The binder, an antibody Fv, covers a mostly helical surface on an Hpt domain-containing protein from Cohaesibacter. This surface includes a hydrophobic patch, several charged and polar side chains, and a helical stretch rich in glycine.

Target sequence: MAEADGDVIDLSHLDRQTMGDVSLQVEVLKLFAQQIQGKAEGLDAGRSDLRDFAHSIKGAARGIGALRVARAAEALEQCEGDAAALIEALKQEMRLAVVEVETILAARGAGV

Starting binder: VH: EVQLVESGGGLVKPGGSLKLSCAASGFTFSKFSMSWVRQTPEKRLEWVAMIMAPKDKGYYPDSVKGRFTISRDNAKNTLYLQMSSLRSEDTAMYYCARSDIEYYFDYWGQGTLVTVSS VL: DIQMTQSPASQSASLGESVTITCLASQTIDIELAWYQQKPGKSPQLLIYAANDLADGVPSRFSGSGSGTKFSFKISSLQAEDFVSYYCQQYYDSPFTFGGGTKLEIK

Predicted structure:
Amino acid sequence: MAEADGDVIDLSHLDRQTMGDVSLQVEVLKLFAQQIQGKAEGLDAGRSDLRDFAHSIKGAARGIGALRVARAAEALEQCEGDAAALIEALKQEMRLAVVEVETILAARGAGV
Amino acid sequence: EVQLVESGGGLVKPGGSLKLSCAASGFTFSKFSMSWVRQTPEKRLEWVAMIMAPKDKGYYPDSVKGRFTISRDNAKNTLYLQMSSLRSEDTAMYYCARSDIEYYFDYWGQGTLVTVSS
Amino acid sequence: DIQMTQSPASQSASLGESVTITCLASQTIDIELAWYQQKPGKSPQLLIYAANDLADGVPSRFSGSGSGTKFSFKISSLQAEDFVSYYCQQYYDSPFTFGGGTKLEIK
């Protein structure tokens, strides 16, 4: 119900970023999904480098048009208090982004 | 530390050709997109070529398309710009610049001067 | 092509003052704008990306703001080394275009 603040993956952003090169889009989406799954597994409140970890997620997400992930990562990066709710929000957005990447890749005949 | 060092600039007549080089060090060269950005005598900055990390395809604005060719040799950590059919308006300081996935330039070389004059 | 209109072209100010430089984009560029500093005889150096994110090592007296078509760059408490040239650049769509520059001069 809460359609978040825009698409999970902004395809027009991705298209501009890859100069309209569809094979490059497929490659960067695959790399992003793999990277984000790994980062989601490592994301927890106990990290001593939580700010830097959130910063790296933000950069990767902005690059491919996962702007909801980027905003959630930025909120965590800027957090000065208890981060637990922001970590869960970011994890949720990361999970949604992986699913959407897989959906896009399947629709293009690239994921399978 | 990241270093980018351009070379190959010089004086050339209109219609001539030059090949610029940029030696890269201090980072994994093959993982970054690379660009050439020039600065005219009037101090205007212009992006003129980009080569993306996953692919070796070059991208260009219309002002140089068909005359300039960007390439890279990842084994030698070297970026190139082949310029042909040079015009007086191509006179500029040519910078080698690095970007990651977004195309702002976080490191720049010192530049190499190209002068196109009769 | 996305035109970047940067103003003013030059600005005089005194040490300790604050200045604001603006860039207008001919169409939306979301937040995909960078600011560079260029000292005489040197190459440009990245100061700000994503409209308001400071690059590593950049002093906090530099700041950026804006989205869409209107962007501002501010230097608070001007230092002697700040009286150099500044450029904006959009990276929203190719060709990636720069503003015309602002030369900041000491009064």

All structures and outcomes here come from computational prediction of the interface, and none is measured. Binder residues carry H: or L: for the heavy or light chain, and target residues have no prefix. Numbering is sequential along each chain. Each mutant is made from and compared with the reference, the best design so far.

Classify the effect of L:Y49W and L:Y92E on predicted affinity: enhancing, neutral, or detrimental?

Prediction: Strongly detrimental. In the starting design, L:Tyr92 in CDR-L3 lies against Arg16 and hydrogen-bonds to it through both backbone and side chain, while the framework residue L:Tyr49 grazes His55. The mutant cannot be placed reliably on the target, so there are no new contacts to explain the loss.

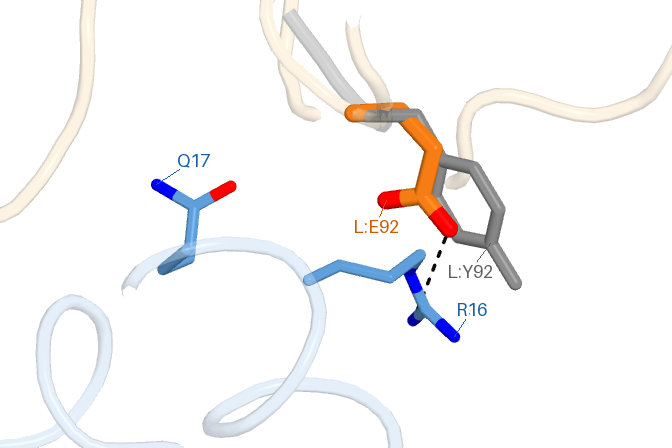
L:Y92E beside Arg16 and Gln17, with the old side chain gray, the new one orange and target residues blue. Dashes in these pictures mark polar contacts in a single prediction; the text counts only contacts that most of the models share.

What is the expected consequence of L:E32D and L:D53W for target engagement?

Prediction: Probably weaker engagement. In CDR-L2, L:Asp53 forms salt bridges with Lys58 and Arg62, whereas tryptophan rests on Asp52 and His55. In CDR-L1, shortening L:Glu32 exchanges a hydrogen bond to His13 for a salt bridge to Arg62. The new contacts apparently do not repay those lost.

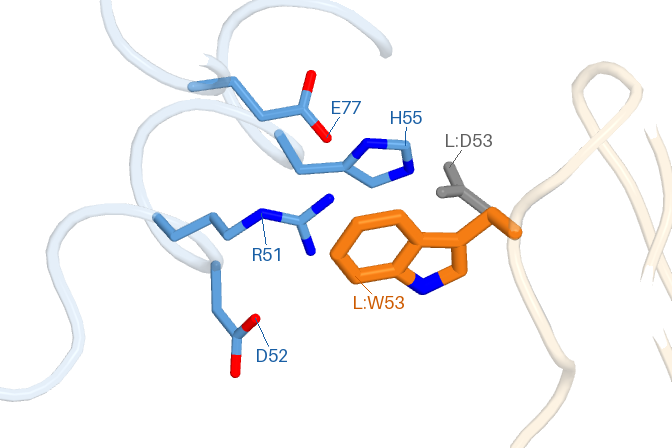
L:D53W near Arg51, Asp52, His55 and Glu77, with the old binder overlaid on the new pose.

Is this binder improved by H:M52L, L:A50G and L:Y92D?

Prediction: It appears not; modelled binding worsens. H:Met52 in CDR-H2 touches Met19 and Leu24, but leucine reaches only Leu24. L:Asp92 replaces tyrosine's hydrogen bonds to Arg16 with a salt bridge, and L:Gly50 gives up a faint contact with Arg62. That arginine also switches partners from L:Asp53 to H:Glu102. Thinner hydrophobic coverage is one possible cause.

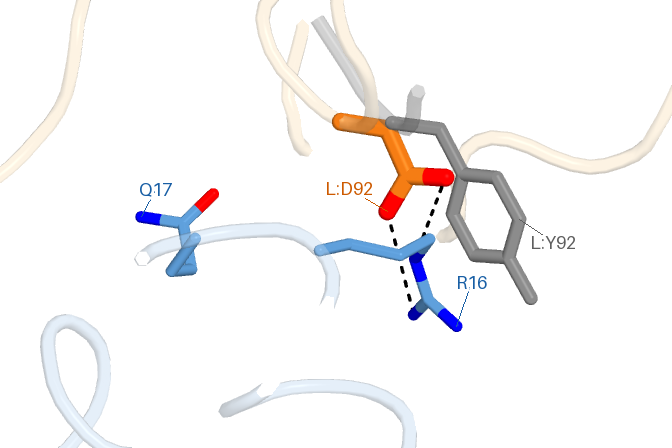
L:Y92D beside Arg16 and Gln17.

If the mutant with H:P54L and H:I101V were built, would it be expected to beat the reference?

Prediction: Most likely, yes. H:Pro54 in CDR-H2 touches only Leu24, while leucine extends to Val28 and Leu31, plausibly burying more of this nonpolar helix face. In CDR-H3, H:Val101 keeps isoleucine's contact with Gly63 but loses its backbone hydrogen bond to Gln17. Neither substitution is tested alone, and both enter the new reference.

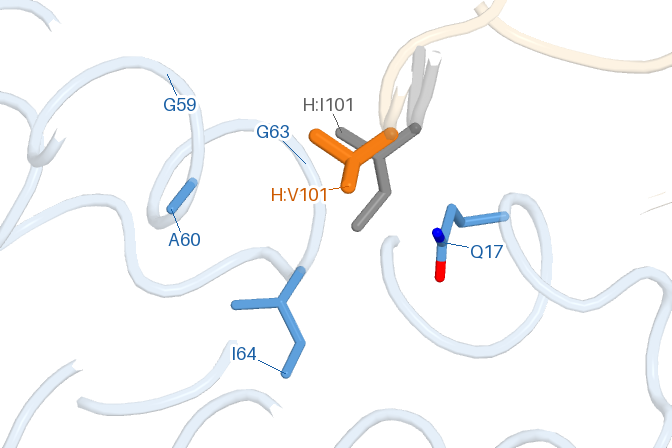
H:I101V among Gln17, Gly59, Ala60, Gly63 and Ile64.

Gain, loss or no change from H:K57E, H:Y103S and L:D53P?

Prediction: A large loss. Proline removes both salt bridges of L:Asp53 and only brushes Lys58. H:Lys57 has no stable partner, and its replacement puts a negative charge near Asp21. H:Ser103 hydrogen-bonds to Gln17 but lacks tyrosine's packing there, and L:Tyr49 loses a hydrogen bond to His55. Poorer charge matching probably contributes.

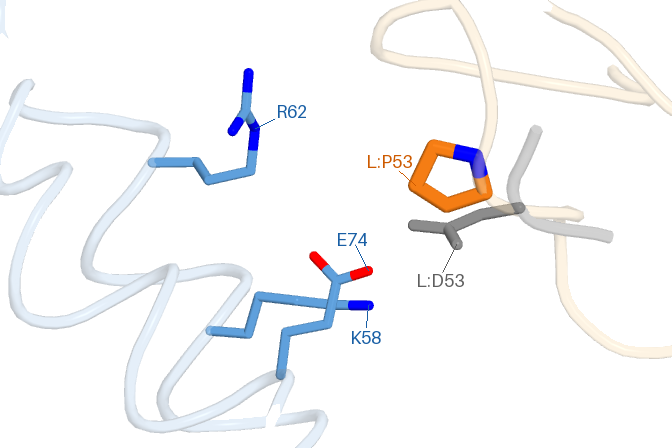
L:D53P near Lys58, Arg62 and Glu74.

What is the computed binding outcome of L:D53E and L:Y92R?

Prediction: No meaningful shift, so the reference stays. L:Glu53 preserves the bridges to Lys58 and Arg62, although it lies near the acidic Glu74 and Glu77. L:Arg92 still rests on Arg16, but with like charge and without tyrosine's hydrogen bonds, and L:Glu32 releases His13. The contacts do not explain why these drawbacks cost so little.

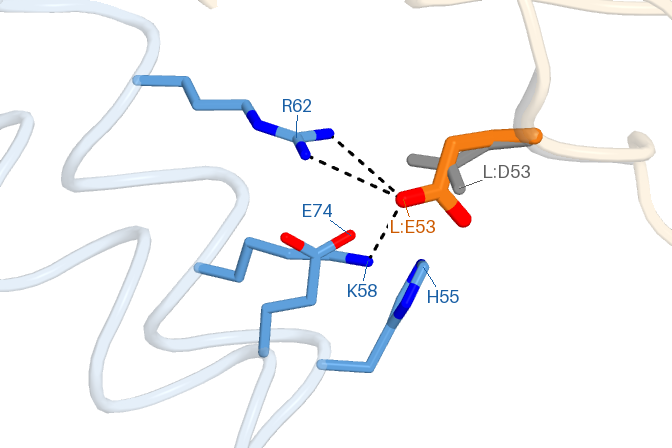
L:D53E near His55, Lys58, Arg62 and Glu74.

Are L:D53L and L:Y92L enhancing, neutral, or detrimental for predicted affinity?

Prediction: Strongly detrimental. L:Leu92 keeps only the packing against Arg16, and L:Leu53 merely skims Lys58, Glu74 and Gln78. L:Glu32 turns from His13 to Arg62. The previous mutant also sheds the hydrogen bonds of L:Tyr92 yet holds level, which suggests that the missing acid at L:53 matters more.

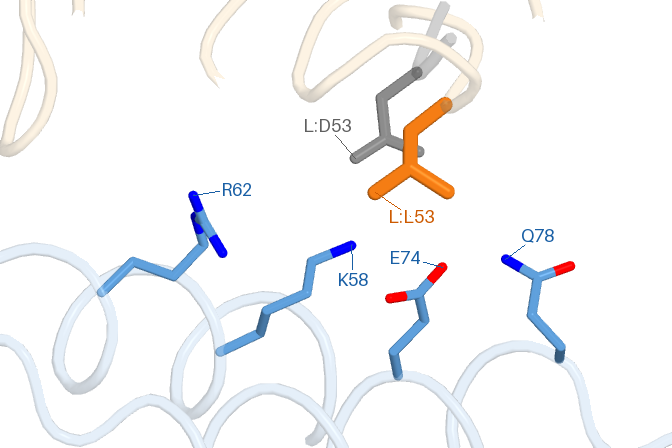
L:D53L near Lys58, Arg62, Glu74 and Gln78.

How are H:M52F and H:S99V expected to affect target engagement?

Prediction: Probably stronger engagement. H:Phe52 meets Thr18, Met19 and Leu24, as methionine does in the reference, but a rigid ring may cover them more snugly. Neither serine nor valine at H:99 in CDR-H3 contacts the target steadily, so any effect there is presumably indirect. Elsewhere, H:Trp47 reaches Met19 and H:Tyr59 hydrogen-bonds to Asp21, while H:Leu54 leaves Leu24 and H:Val101 leaves Gly63. Both substitutions are carried forward.

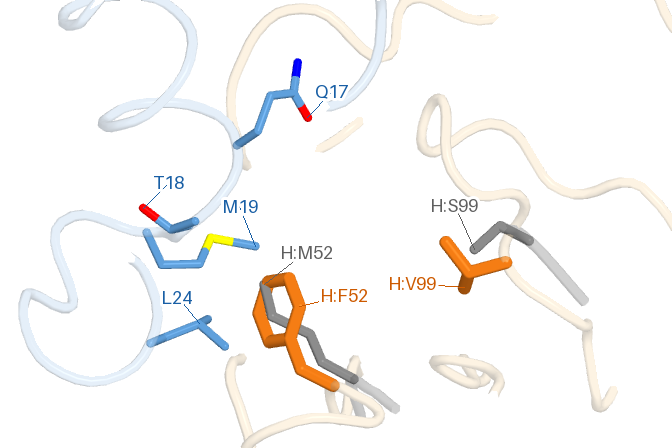
H:M52F and H:S99V with Gln17, Thr18, Met19 and Leu24.

Do H:F52Y, L:E32D and L:Y92R improve this binder?

Prediction: It appears not; modelled binding worsens. H:Tyr52 retains the ring's contacts and adds a hydrogen bond to the Gln17 backbone. However, the shorter L:Asp32 loses hydrogen bonds to His13 and Gln17, and L:Arg92 loses those to Arg16 and Gln17 while bringing like charges together. One new bond may not offset this thinning of the polar network.

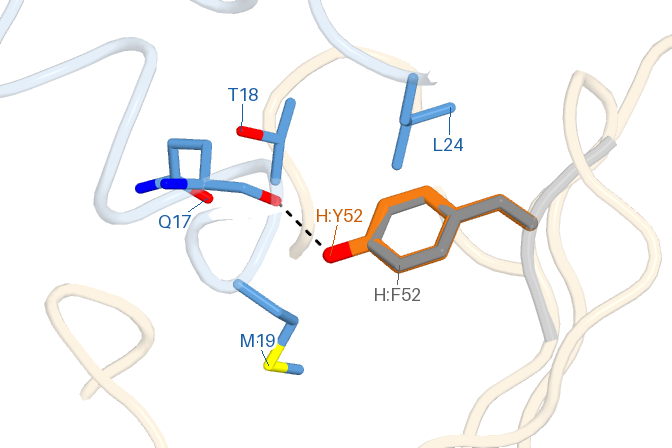
H:F52Y with Gln17, Thr18, Met19 and Leu24.

Would a mutant carrying H:Y103K and L:D93E be expected to outdo the reference?

Prediction: Probably not; they would be about even. H:Tyr103 in CDR-H3 lies against Gln17 and Gly63, and lysine keeps the Gln17 contact, perhaps through its long aliphatic stem. L:Glu93 touches Arg16 just as aspartate does. L:Tyr92 loses its backbone bond to Gln17 with little apparent net cost.

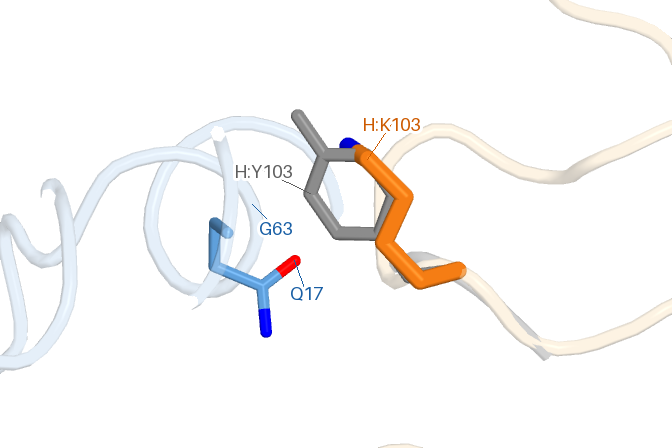
H:Y103K beside Gln17 and Gly63.

Gain, loss or no change from H:L54F and H:Y59H?

Prediction: A large loss. H:Leu54 spans Glu27, Val28 and Leu31, whereas phenylalanine meets only Leu31, suggesting that a flat ring fits this helix face poorly. Also in CDR-H2, H:His59 stays on Met19 but lacks tyrosine's hydrogen bond to Asp21. Either substitution could contribute.

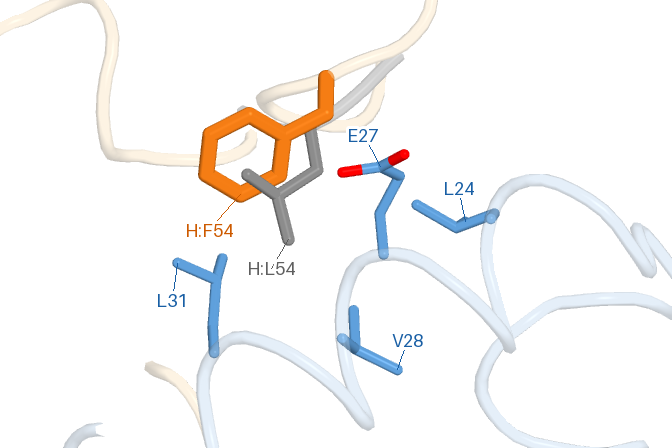
H:L54F with Leu24, Glu27, Val28 and Leu31.

What is the computed binding outcome of H:S33N, L:D30N and L:F96Y?

Prediction: An improvement. In CDR-L3, L:Tyr96 keeps phenylalanine's contact with Met19 and adds a hydrogen bond to Gln17. A ring tipped with a hydroxyl seems well suited to this border between nonpolar and polar surface. H:33 and L:30 have no lasting target contact before or after, though indirect effects remain possible. All three substitutions join the reference.

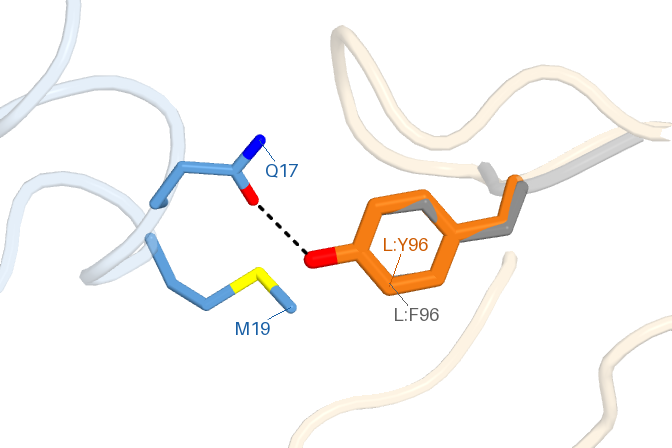
L:F96Y beside Gln17 and Met19.

Classify the effect of H:E102A, L:D53Q and L:Y96L on predicted affinity: enhancing, neutral, or detrimental?

Prediction: Strongly detrimental. Arg62 loses its salt bridges to both H:Glu102 and L:Asp53. H:Ala102 hardly reaches the target, and the uncharged L:Gln53 offers only a hydrogen bond to Lys58. L:Leu96 gives up both Gln17 and Met19, so the damage is probably spread over the basic and hydrophobic patches.

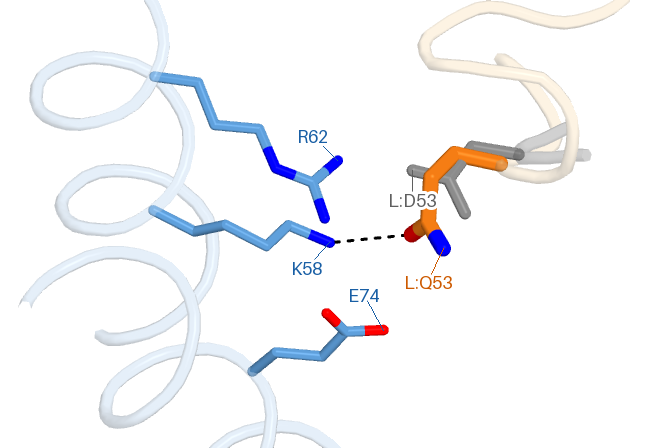
L:D53Q near Lys58, Arg62 and Glu74.

What consequence for target engagement is expected from H:K55N, L:D53K and L:Y92V?

Prediction: Probably much weaker engagement. H:Lys55 in CDR-H2 forms a salt bridge with Asp21 and a hydrogen bond with Ser23, while asparagine keeps only the Leu24 contact. L:Lys53 pairs with Glu74 in place of Lys58 and Arg62, and L:Val92 scarcely meets Arg16 and Gln17. New bridges, including one from H:Lys57 to Asp21, seem unable to compensate.

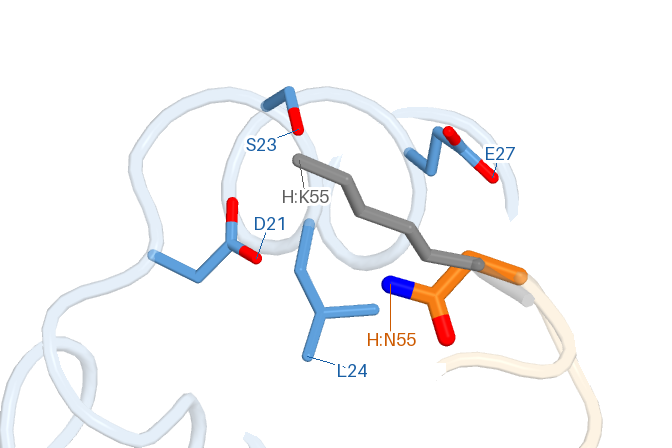
H:K55N with Asp21, Ser23, Leu24 and Glu27.

Is this binder improved by H:Y59F and L:Y49H?

Prediction: It appears not; little changes. H:Phe59 stays against Met19 without the hydrogen bond to Asp21, and L:His49 drops the one to His55. These bonds may be dispensable, or a new salt bridge from H:Lys57 to Asp21 may make up for them.

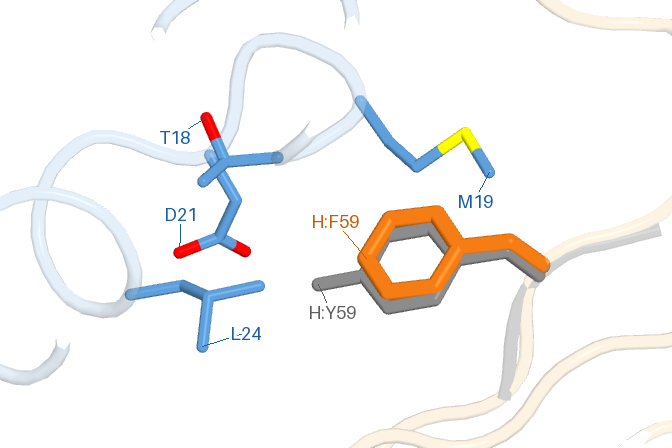
H:Y59F with Thr18, Met19, Asp21 and Leu24.

If built, would the mutant with H:F52K, H:V101F and L:Y92F be expected to beat the reference?

Prediction: Probably not; it would fall far short. H:Lys52 bonds to the Gln17 backbone and keeps Leu24 but abandons Thr18 and Met19, and a charge is likely costly on this patch. H:Val101 sits on Gly59 and Ala60, while phenylalanine holds only Ala60. Its bulk may displace the neighbouring H:Glu102, which loses its Arg62 bridge. L:Phe92 retains packing and a backbone bond to Arg16 but loses tyrosine's other hydrogen bonds.

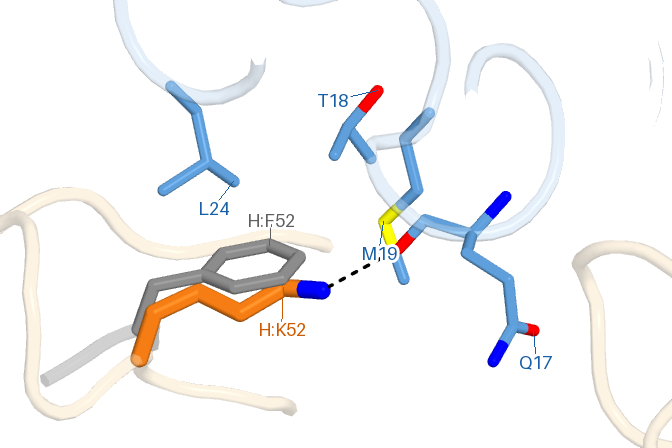
H:F52K with Gln17, Thr18, Met19 and Leu24.

Gain, loss or no change from H:L54I, H:E102R and L:A50S?

Prediction: A large loss. H:Ile54 touches the same residues as leucine, and L:Ser50 forfeits only a glancing contact with Arg62. H:Arg102, however, replaces a salt bridge to Arg62 with a positive charge beside it. This reversal is the likeliest cause, although it is not tested alone.

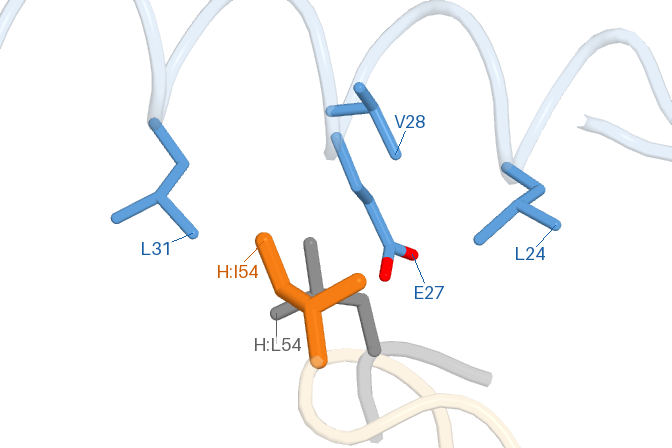
H:L54I with Leu24, Glu27, Val28 and Leu31.

What is the computed binding outcome of H:F52T and L:D93E?

Prediction: A large reduction. Where phenylalanine covers Thr18, Met19 and Leu24, the small H:Thr52 just grazes Leu24, and nearby H:Lys55 loses its bridge to Asp21. L:Glu93 maintains the Arg16 contact and also occurs in an earlier neutral mutant, so removing the ring probably accounts for the drop.

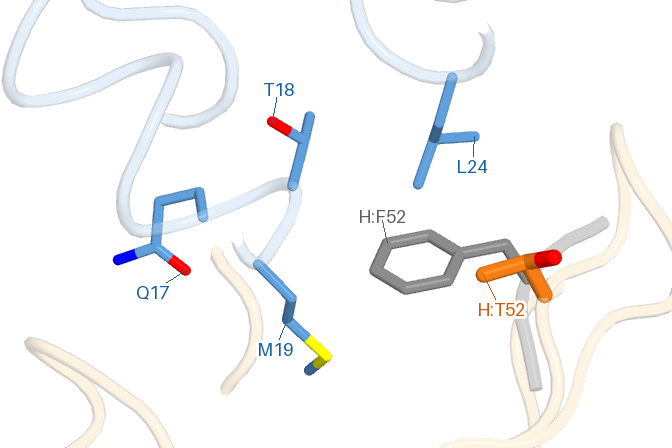
H:F52T with Gln17, Thr18, Met19 and Leu24.

The best design carries H:S33N, H:M52F, H:P54L, H:S99V, H:I101V, L:D30N and L:F96Y. It is predicted to bind far better than the start, and its interface is modelled with confidence.

Final binder: VH: EVQLVESGGGLVKPGGSLKLSCAASGFTFSKFNMSWVRQTPEKRLEWVAMIFALKDKGYYPDSVKGRFTISRDNAKNTLYLQMSSLRSEDTAMYYCARVDVEYYFDYWGQGTLVTVSS VL: DIQMTQSPASQSASLGESVTITCLASQTINIELAWYQQKPGKSPQLLIYAANDLADGVPSRFSGSGSGTKFSFKISSLQAEDFVSYYCQQYYDSPYTFGGGTKLEIK

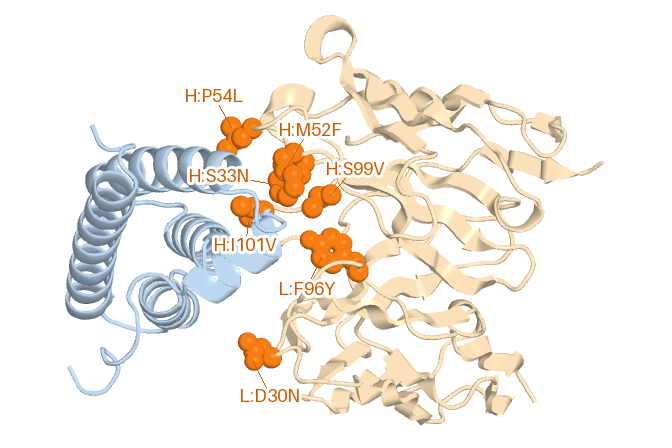
The whole final complex, with the target pale blue, the binder pale orange and side chains that differ from the start as orange spheres.

Because the substitutions come in groups, the target's preference at each position is an inference. On the hydrophobic patch, the predictions favor a large nonpolar side chain at H:52, with phenylalanine covering Thr18, Met19 and Leu24, and leucine at H:54 reaching Val28 and Leu31. At its edge they favor tyrosine at L:96, linking Met19 and Gln17, and lysine at H:55 beside Asp21. Either tyrosine or phenylalanine appears to serve at H:59.

Opposite Lys58 and Arg62, the predictions favor acids: aspartate or glutamate at L:53 and glutamate at H:102, with a compact valine at H:101 against Gly59 and Ala60. L:Glu32 and L:Tyr92 supply hydrogen bonds around His13, Arg16 and Gln17, although L:92, like L:49, L:93 and H:103, tolerates some change.

The predictions argue against neutralizing or reversing the acids at L:53 and H:102, shortening L:Glu32, placing a small or charged residue at H:52, and putting bulky rings at H:54 or H:101.